# A minibinder on the β-sheet face of a methionine sulfoxide reductase

The surface covered by the binder was a patch of β-strands and adjoining loops, where aromatic and aliphatic side chains lay among lysines and arginines. It belonged to a peptide-methionine (S)-S-oxide reductase from Alphaproteobacteria, and the 76-residue minibinder met it with strands of its own. All structures and binding outcomes described here were computed, and none was measured in an assay.

Target sequence, possibly a single domain of the enzyme: MFLEAWDALPLGTFHGEAAGRRYVVTRSVFAGGAAQKLVAEELGGTDYISANVYRLAAGARLKPCEMPEEKVVRFVRDLVPD

Starting binder: SVEKDEKGNYLMEFDIDTEKGTVDVLVVLLKKDSSYDYEIPYEILSDLDIVKGKISASEEELESEMYKIAKKIINQ

The predicted pose of the binder on its target:
């Protein structure tokens, strides 16, 4: 469910809205697609989201960058790209 | 920390000291017949990678031997 929402997002840089706030978002891929990063910055505000997803042989893992996992999960589930 | 699943796979987290500070390193080990395949998700600056390899060690020594390998990889 989380990974479905993550994978549905555009690659590269795009704009979107989550919880009534607008963001510039960049989703990047590495390691042939097995490692991905998402960074989002609020337009006209200070909110910031950063997290990595790794698709390892044992399964996928979300690794937030110095923020709670719940923050990242909620953001990705709420995000509506333009 | 060290967690083991029902299939004998391990998830280990290490705090590894580097010149730029201590980093939290995740290691996933997949059980094979007499060894483990390991994967280390890894971030340097703006790049991500997954370092892969194989380790043969007893379960008693696995964590300490894996730490040594991870430390060398991170500090290269």
């Amino acid at each position: 469910m989380f990974l479905e929402a993550w994978d549905a997002l555009p690659l590269g840089t795009f704009h979107g809205e989550a919880a009534g706030r607008r963001y510039v978002v960049t989703r990047s891929v590495f390691a042939g697609g097995a490692a991905q990063k998402l960074v989002a910055e609020e337009l006209g505000g200070t909110d910031y989201i950063s997290a990595n997803v790794y698709r390892l042989a044992a399964g996928a893992r979300l690794k937030p960058c110095e923020m709670p996992e719940e923050k990242v999960v909620r953001f990705v589930r709420d995000l509506v790209p333009d | 920390s060290v967690e083991k699943d029902e299939k004998g796979n391990y998830l280990m987290e290490f705090d590894i000291d580097t010149e730029k500070g201590t980093v939290d390193v995740l290691v996933v080990l997949l059980k094979k017949d007499s060894s483990y395949d390991y994967e280390i998700p890894y971030e340097i600056l703006s790049d991500l990678d997954i370092v892969k390899g194989k380790i043969s060690a007893s379960e008693e020594e696995l964590e300490s031997e894996m730490y040594k390998i991870a430390k060398k990889i991170i500090n290269q």

Each trial edited the parent, the best binder up to that point, and edits were carried forward only if they improved on it.

## Trial 1: p.Asp47Glu

Binder Asp47, in strand 5, only grazed target Phe30. With p.Asp47Glu, predicted binding moved upward, and the edit was kept. Glu47 rested against the Phe30 ring, probably because its extra methylene supplied the necessary reach.

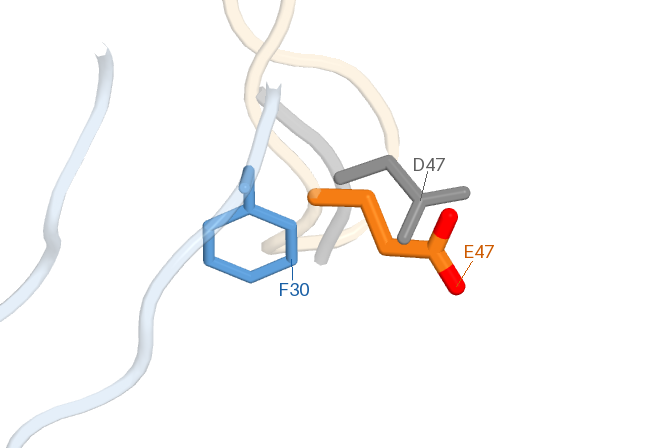
The p.Asp47Glu edit beside target Phe30, with the old side chain gray, the new one orange and the target blue. Only one of the repeated predictions is pictured each time, with dashes for its possible hydrogen bonds; only those that persist from model to model count as bonds in the text.

## Trial 2: p.Leu26Ala

Binder Leu26, in strand 3, lay in light contact with target Arg61. With p.Leu26Ala in place, the target was predicted to be engaged far worse than by the parent. No reliable complex emerged, which suggested that the leucine's nonpolar bulk supported either the arginine's stem or the binder's own sheet.

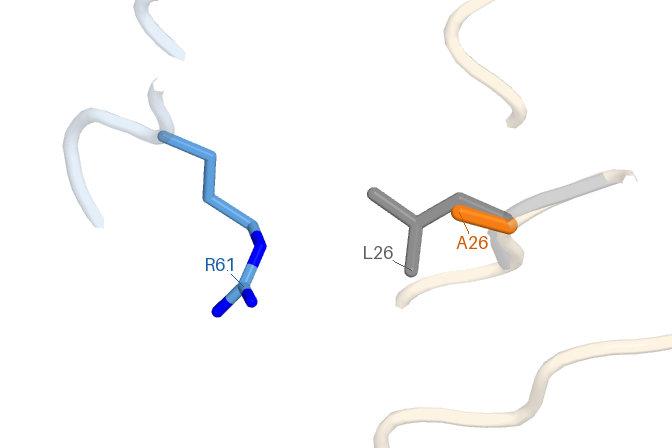
The p.Leu26Ala variant overlaid on the parent's pose, with target Arg61.

## Trial 3: p.Leu26His/p.Asp49Met

Binder Leu26 brushed target Arg61, while binder Asp49, in strand 5, skimmed target Ala31 and Tyr54. Variant p.Leu26His/p.Asp49Met was predicted to be strongly affinity-lowering. The binder could not be placed with confidence. A polar ring may have been a poor substitute for leucine, but this trial did not separate the edits.

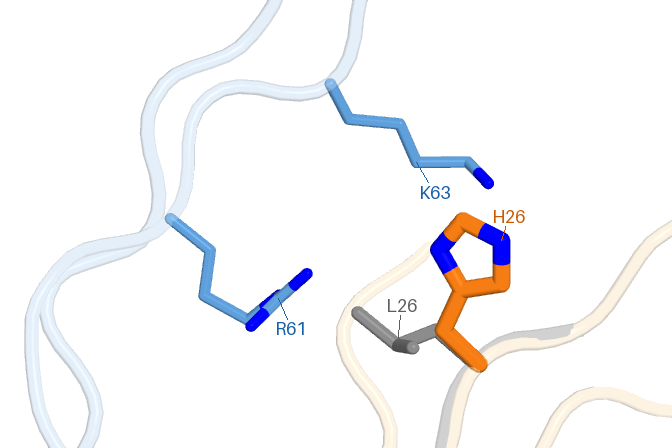
The p.Leu26His edit overlaid on the parent's pose, with target Arg61 and Lys63.

## Trial 4: p.Glu39Val

Binder Glu39, in strand 4, lay against target Leu56 and Ala57 and hydrogen-bonded to the Ala57 backbone. For p.Glu39Val, the direction of predicted binding was steeply downward. The bound arrangement became uncertain, plausibly because valine's short, nonpolar side chain could not make that hydrogen bond.

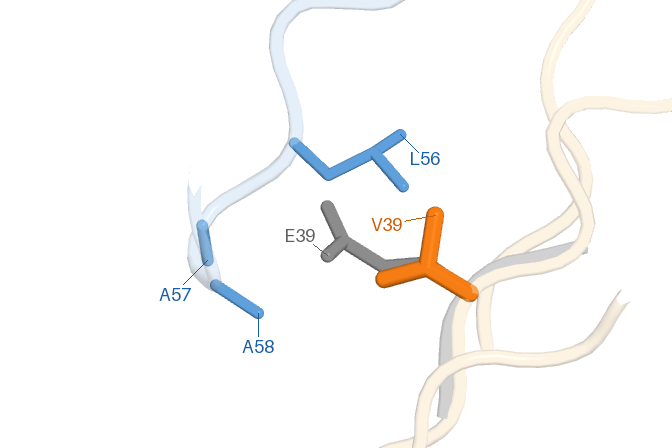
The p.Glu39Val variant overlaid on the parent's pose, with target Leu56, Ala57 and Ala58.

## Trial 5: p.Leu11Glu

Binder Leu11, in strand 2, leaned on target Arg61. With p.Leu11Glu in place, modelled engagement of the target was far better than the parent's, and the edit joined p.Asp47Glu in a new parent. Glu11 formed a salt bridge with Arg61. The gain likely came from answering a positive charge to which leucine had offered only hydrocarbon.

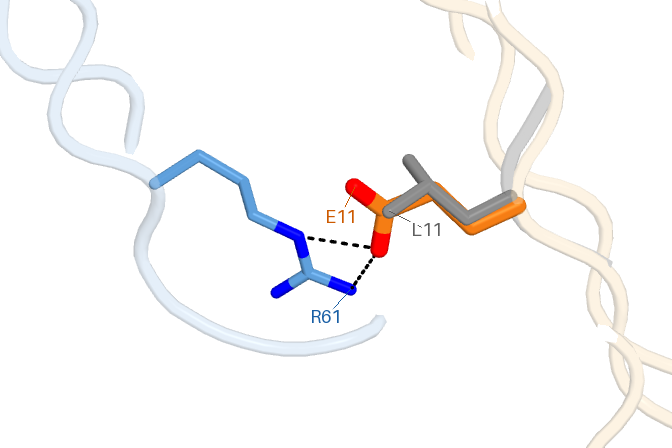
The p.Leu11Glu edit beside target Arg61.

## Trial 6: p.Leu48Tyr

Binder Leu48, in strand 5, nestled among target Phe30, Ala35, Gln36, Lys37, Asn52 and Tyr54. Variant p.Leu48Tyr was computed to be strongly affinity-lowering. Tyr48 kept only the Phe30 contact, and binder Glu47 lost its hold on that ring. The pocket seemed unable to admit a long, rigid aromatic side chain.

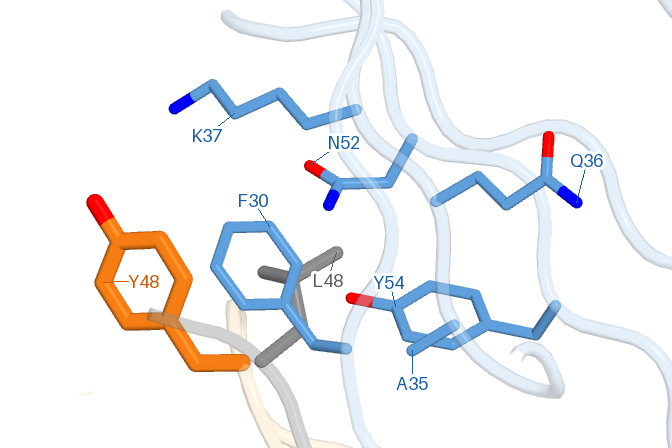
The p.Leu48Tyr edit with target Phe30, Ala35, Gln36, Lys37, Asn52 and Tyr54.

## Trial 7: p.Asp49Phe/p.Ile74Val

Binder Asp49 just reached target Ala31 and Tyr54, whereas Ile74, in the binder's helix, had no lasting target contact. With p.Asp49Phe/p.Ile74Val, predicted binding moved sharply downward. No dependable complex was available to show whether the added ring or the trimmed helix residue was responsible.

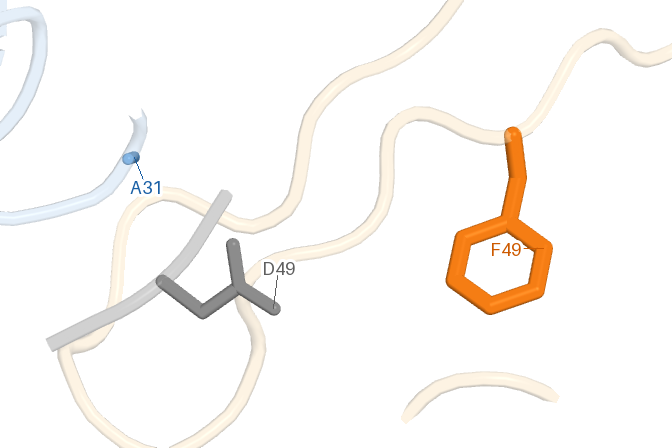
The p.Asp49Phe edit overlaid on the parent's pose, with target Ala31.

## Trial 8: p.Asp49Phe

Binder Asp49, at the fringe of target Ala31 and Tyr54, was now replaced alone. With p.Asp49Phe in place, predicted engagement was far worse than the parent's. The binder's placement was again uncertain, so the preceding loss had not required p.Ile74Val. The aspartate's faint contacts did not explain so large an effect.

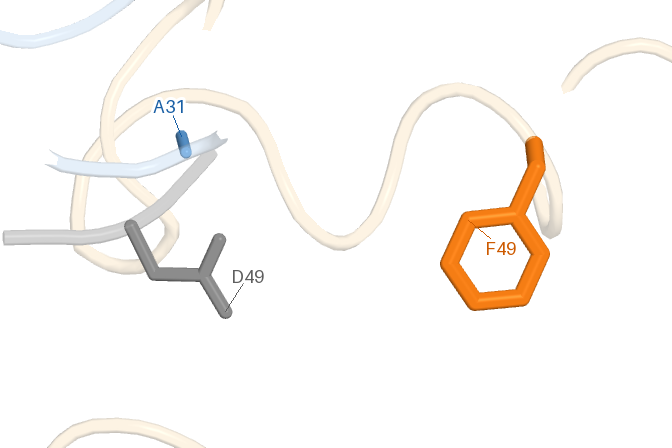
The p.Asp49Phe variant superimposed on the parent's pose, near target Ala31.

## Trial 9: p.Ser46Leu

Ser46, in a binder loop, lightly touched target Phe30 and Lys37. Variant p.Ser46Leu was predicted to lower affinity greatly. It gave no trustworthy bound structure. Leucine may have crowded the interface or disturbed a loop suited to a small polar residue.

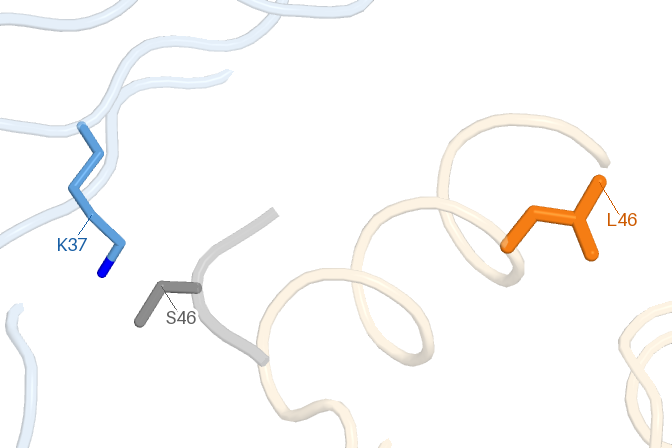
The p.Ser46Leu variant overlaid on the parent's pose, with target Lys37.

## Trial 10: p.Leu48Phe

Binder Leu48 occupied the pocket bordered by target Phe30 and Tyr54. For p.Leu48Phe, the direction of computed binding was steeply downward. No convincing complex was found. Since phenylalanine lacks tyrosine's hydroxyl, the ring itself was the likely obstacle in both variants.

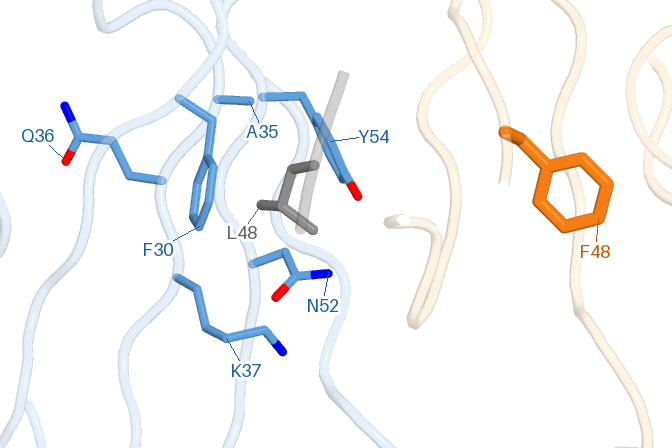
The p.Leu48Phe variant overlaid on the parent's pose, with target Phe30, Ala35, Gln36, Lys37, Asn52 and Tyr54.

## Trial 11: p.Glu43Thr

Binder Glu43, in strand 4, made a salt bridge with target Lys37 and a hydrogen bond to target Asn52. With p.Glu43Thr in place, the target was expected to be engaged far worse than by the parent. The binder had no well-defined position, presumably because threonine lacked the charge and length to serve those partners.

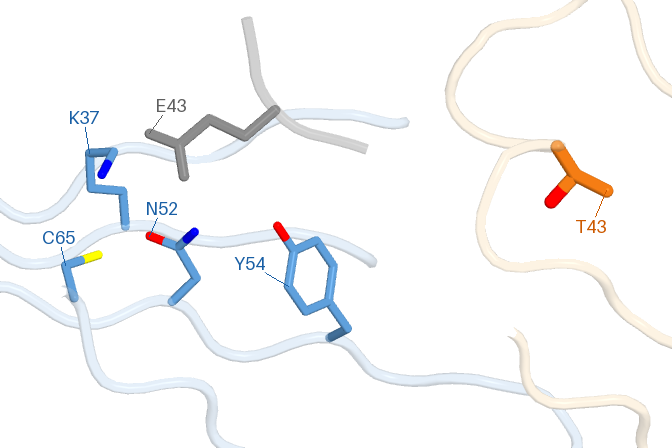
The p.Glu43Thr variant overlaid on the parent's pose, with target Lys37, Asn52, Tyr54 and Cys65.

## Trial 12: p.Asp49Met

Binder Asp49 made glancing contact with target Ala31 and Tyr54. Variant p.Asp49Met was predicted to be roughly affinity-preserving and was not carried forward. Met49 grazed Tyr54, and binder Glu13 gained a salt bridge with target Lys63. This tolerance pointed to p.Leu26His as the likelier cause of the loss in trial 3, although the parents differed.

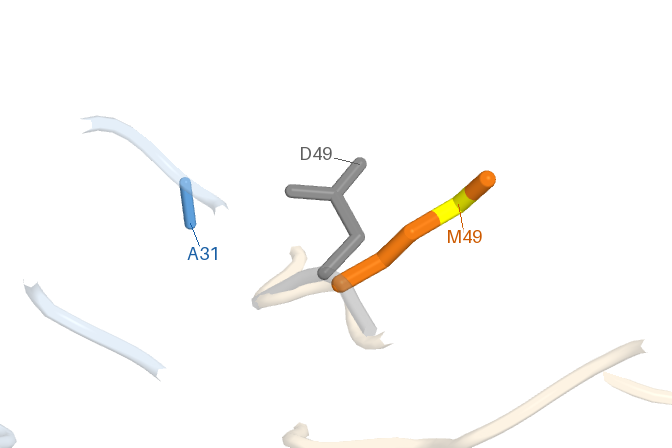
The p.Asp49Met edit beside target Ala31.

## Trial 13: p.Pro41Phe

Binder Pro41, in strand 4, sat against target Tyr54. With p.Pro41Phe, modelled binding moved sharply downward. Phe41 reached target Leu56 as well as Tyr54, binder Ile50 met target Ala31, and binder Glu13 again paired with target Lys63. However, binder Leu30 parted from target Ala58, and binder Glu39 no longer rested on target Leu56 and Ala57. The larger ring probably wedged that part of the interface open.

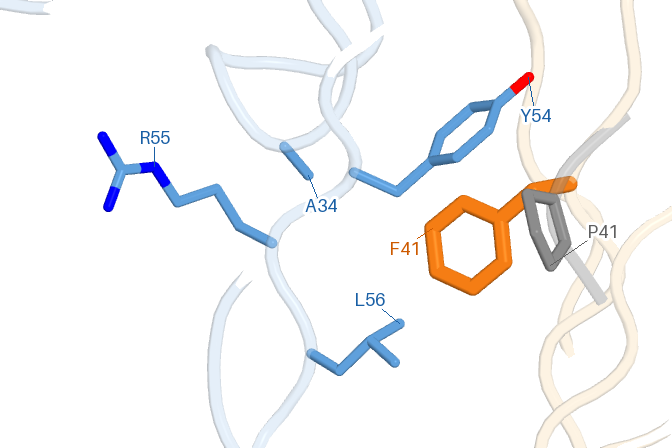
The p.Pro41Phe edit with target Ala34, Tyr54, Arg55 and Leu56.

## Trial 14: p.Glu39Lys

Binder Glu39 lay along target Leu56 and Ala57, hydrogen-bonded to the latter's backbone. With p.Glu39Lys in place, computed engagement was far worse than the parent's. No reliable complex resulted. Lysine has ample length but, like valine, no side-chain acceptor for a backbone amide, so the carboxylate appeared to be what mattered.

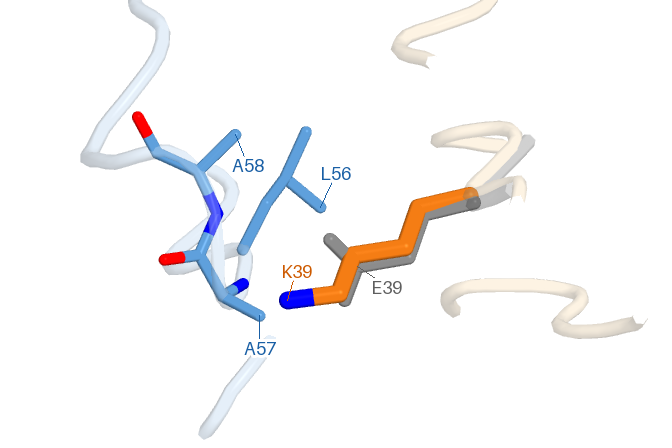
The p.Glu39Lys variant overlaid on the parent's pose, with target Leu56, Ala57 and Ala58.

## Trial 15: p.Leu48Trp

Binder Leu48 was cradled by target Phe30, Tyr54 and their neighbours. Variant p.Leu48Trp was modelled as strongly affinity-lowering. Its placement was uncertain, consistent with a pocket too confined for any of the aromatic rings tried.

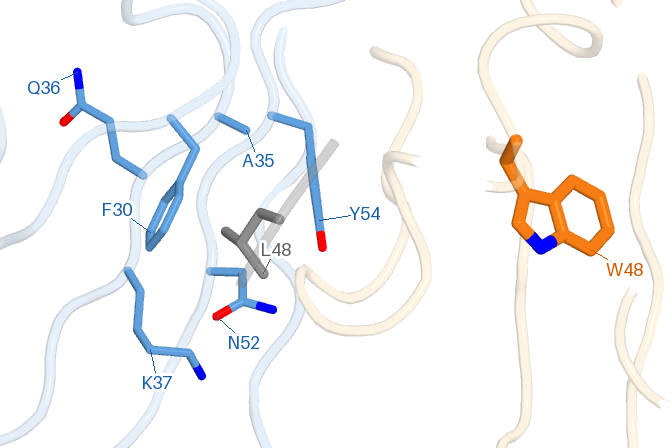
The p.Leu48Trp variant overlaid on the parent's pose, with target Phe30, Ala35, Gln36, Lys37, Asn52 and Tyr54.

## Trial 16: p.Asp17Glu/p.Asp49Phe

Binder Asp17, in strand 2, had no persistent target contact, and binder Asp49 skimmed target Ala31 and Tyr54. With p.Asp17Glu/p.Asp49Phe, predicted binding moved upward, and both edits were kept. Glu17 still had no stable target partner, and Phe49 only brushed Tyr54. Elsewhere, binder Glu13 formed a salt bridge with target Lys63, while target Ala58 gained contact with binder Val28 and a backbone hydrogen bond to binder Glu39.

Since p.Asp49Phe alone had fared far worse on the same parent, its effect apparently depended on p.Asp17Glu, which was never tried alone. The binder may have settled slightly differently, but the edited residues' own contacts did not explain the reversal.

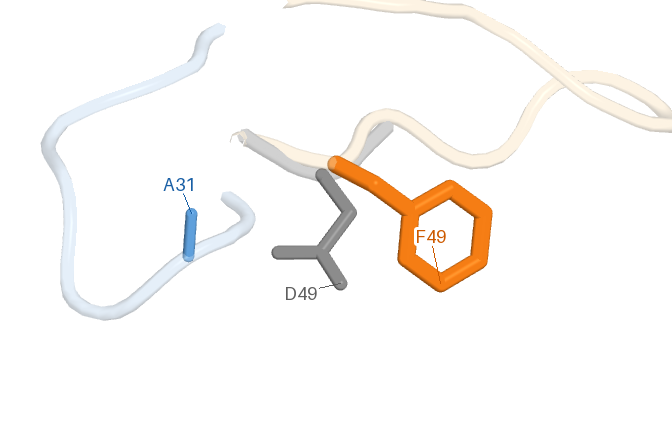
The p.Asp49Phe edit beside target Ala31.

## The resulting design and the target's preferences

The best design was p.Leu11Glu/p.Asp17Glu/p.Asp47Glu/p.Asp49Phe. It had a confidently modelled interface and was predicted to bind far better than the starting binder.

Final sequence: SVEKDEKGNYEMEFDIETEKGTVDVLVVLLKKDSSYDYEIPYEILSELFIVKGKISASEEELESEMYKIAKKIINQ

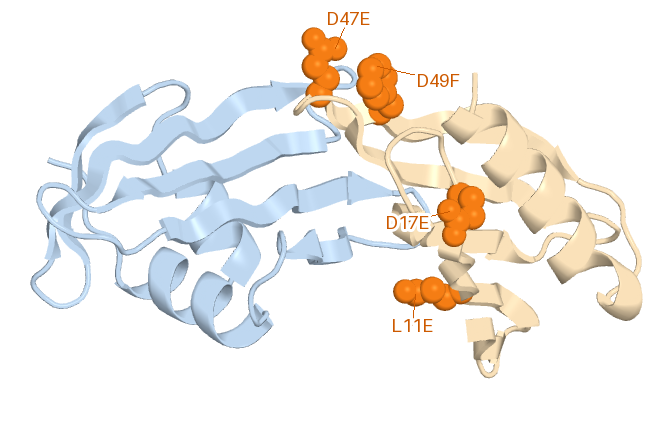
The whole final complex, with the target pale blue, the binder pale orange and the side chains that differ from the start as orange spheres.

The predictions favored a compact nonpolar centre, with binder Leu48 in the pocket by target Phe30 and Tyr54, and binder Pro41 against Tyr54. Binder Val28, Leu30 and Ile50, never varied, covered target Leu56 and the loop alanines.

Around this centre they favored carboxylates with enough reach: binder Glu11 for target Arg61, Glu43 for target Lys37 and Asn52, and Glu39 for the target backbone at Ala57 and Ala58. Glutamate was also preferred to aspartate at binder position 47, against target Phe30. Binder Glu13 and Asp24 paired with target Lys63, although the Glu13 bridge appeared in better, unchanged and worse variants alike.

The predictions disfavored aromatic rings at binder positions 41 and 48, loss of the glutamates at 39 and 43, and leucine in place of Ser46. Phenylalanine at 49 was favored only alongside Glu17. Binder Leu26 was best retained, even though its contact with target Arg61 was sometimes slight.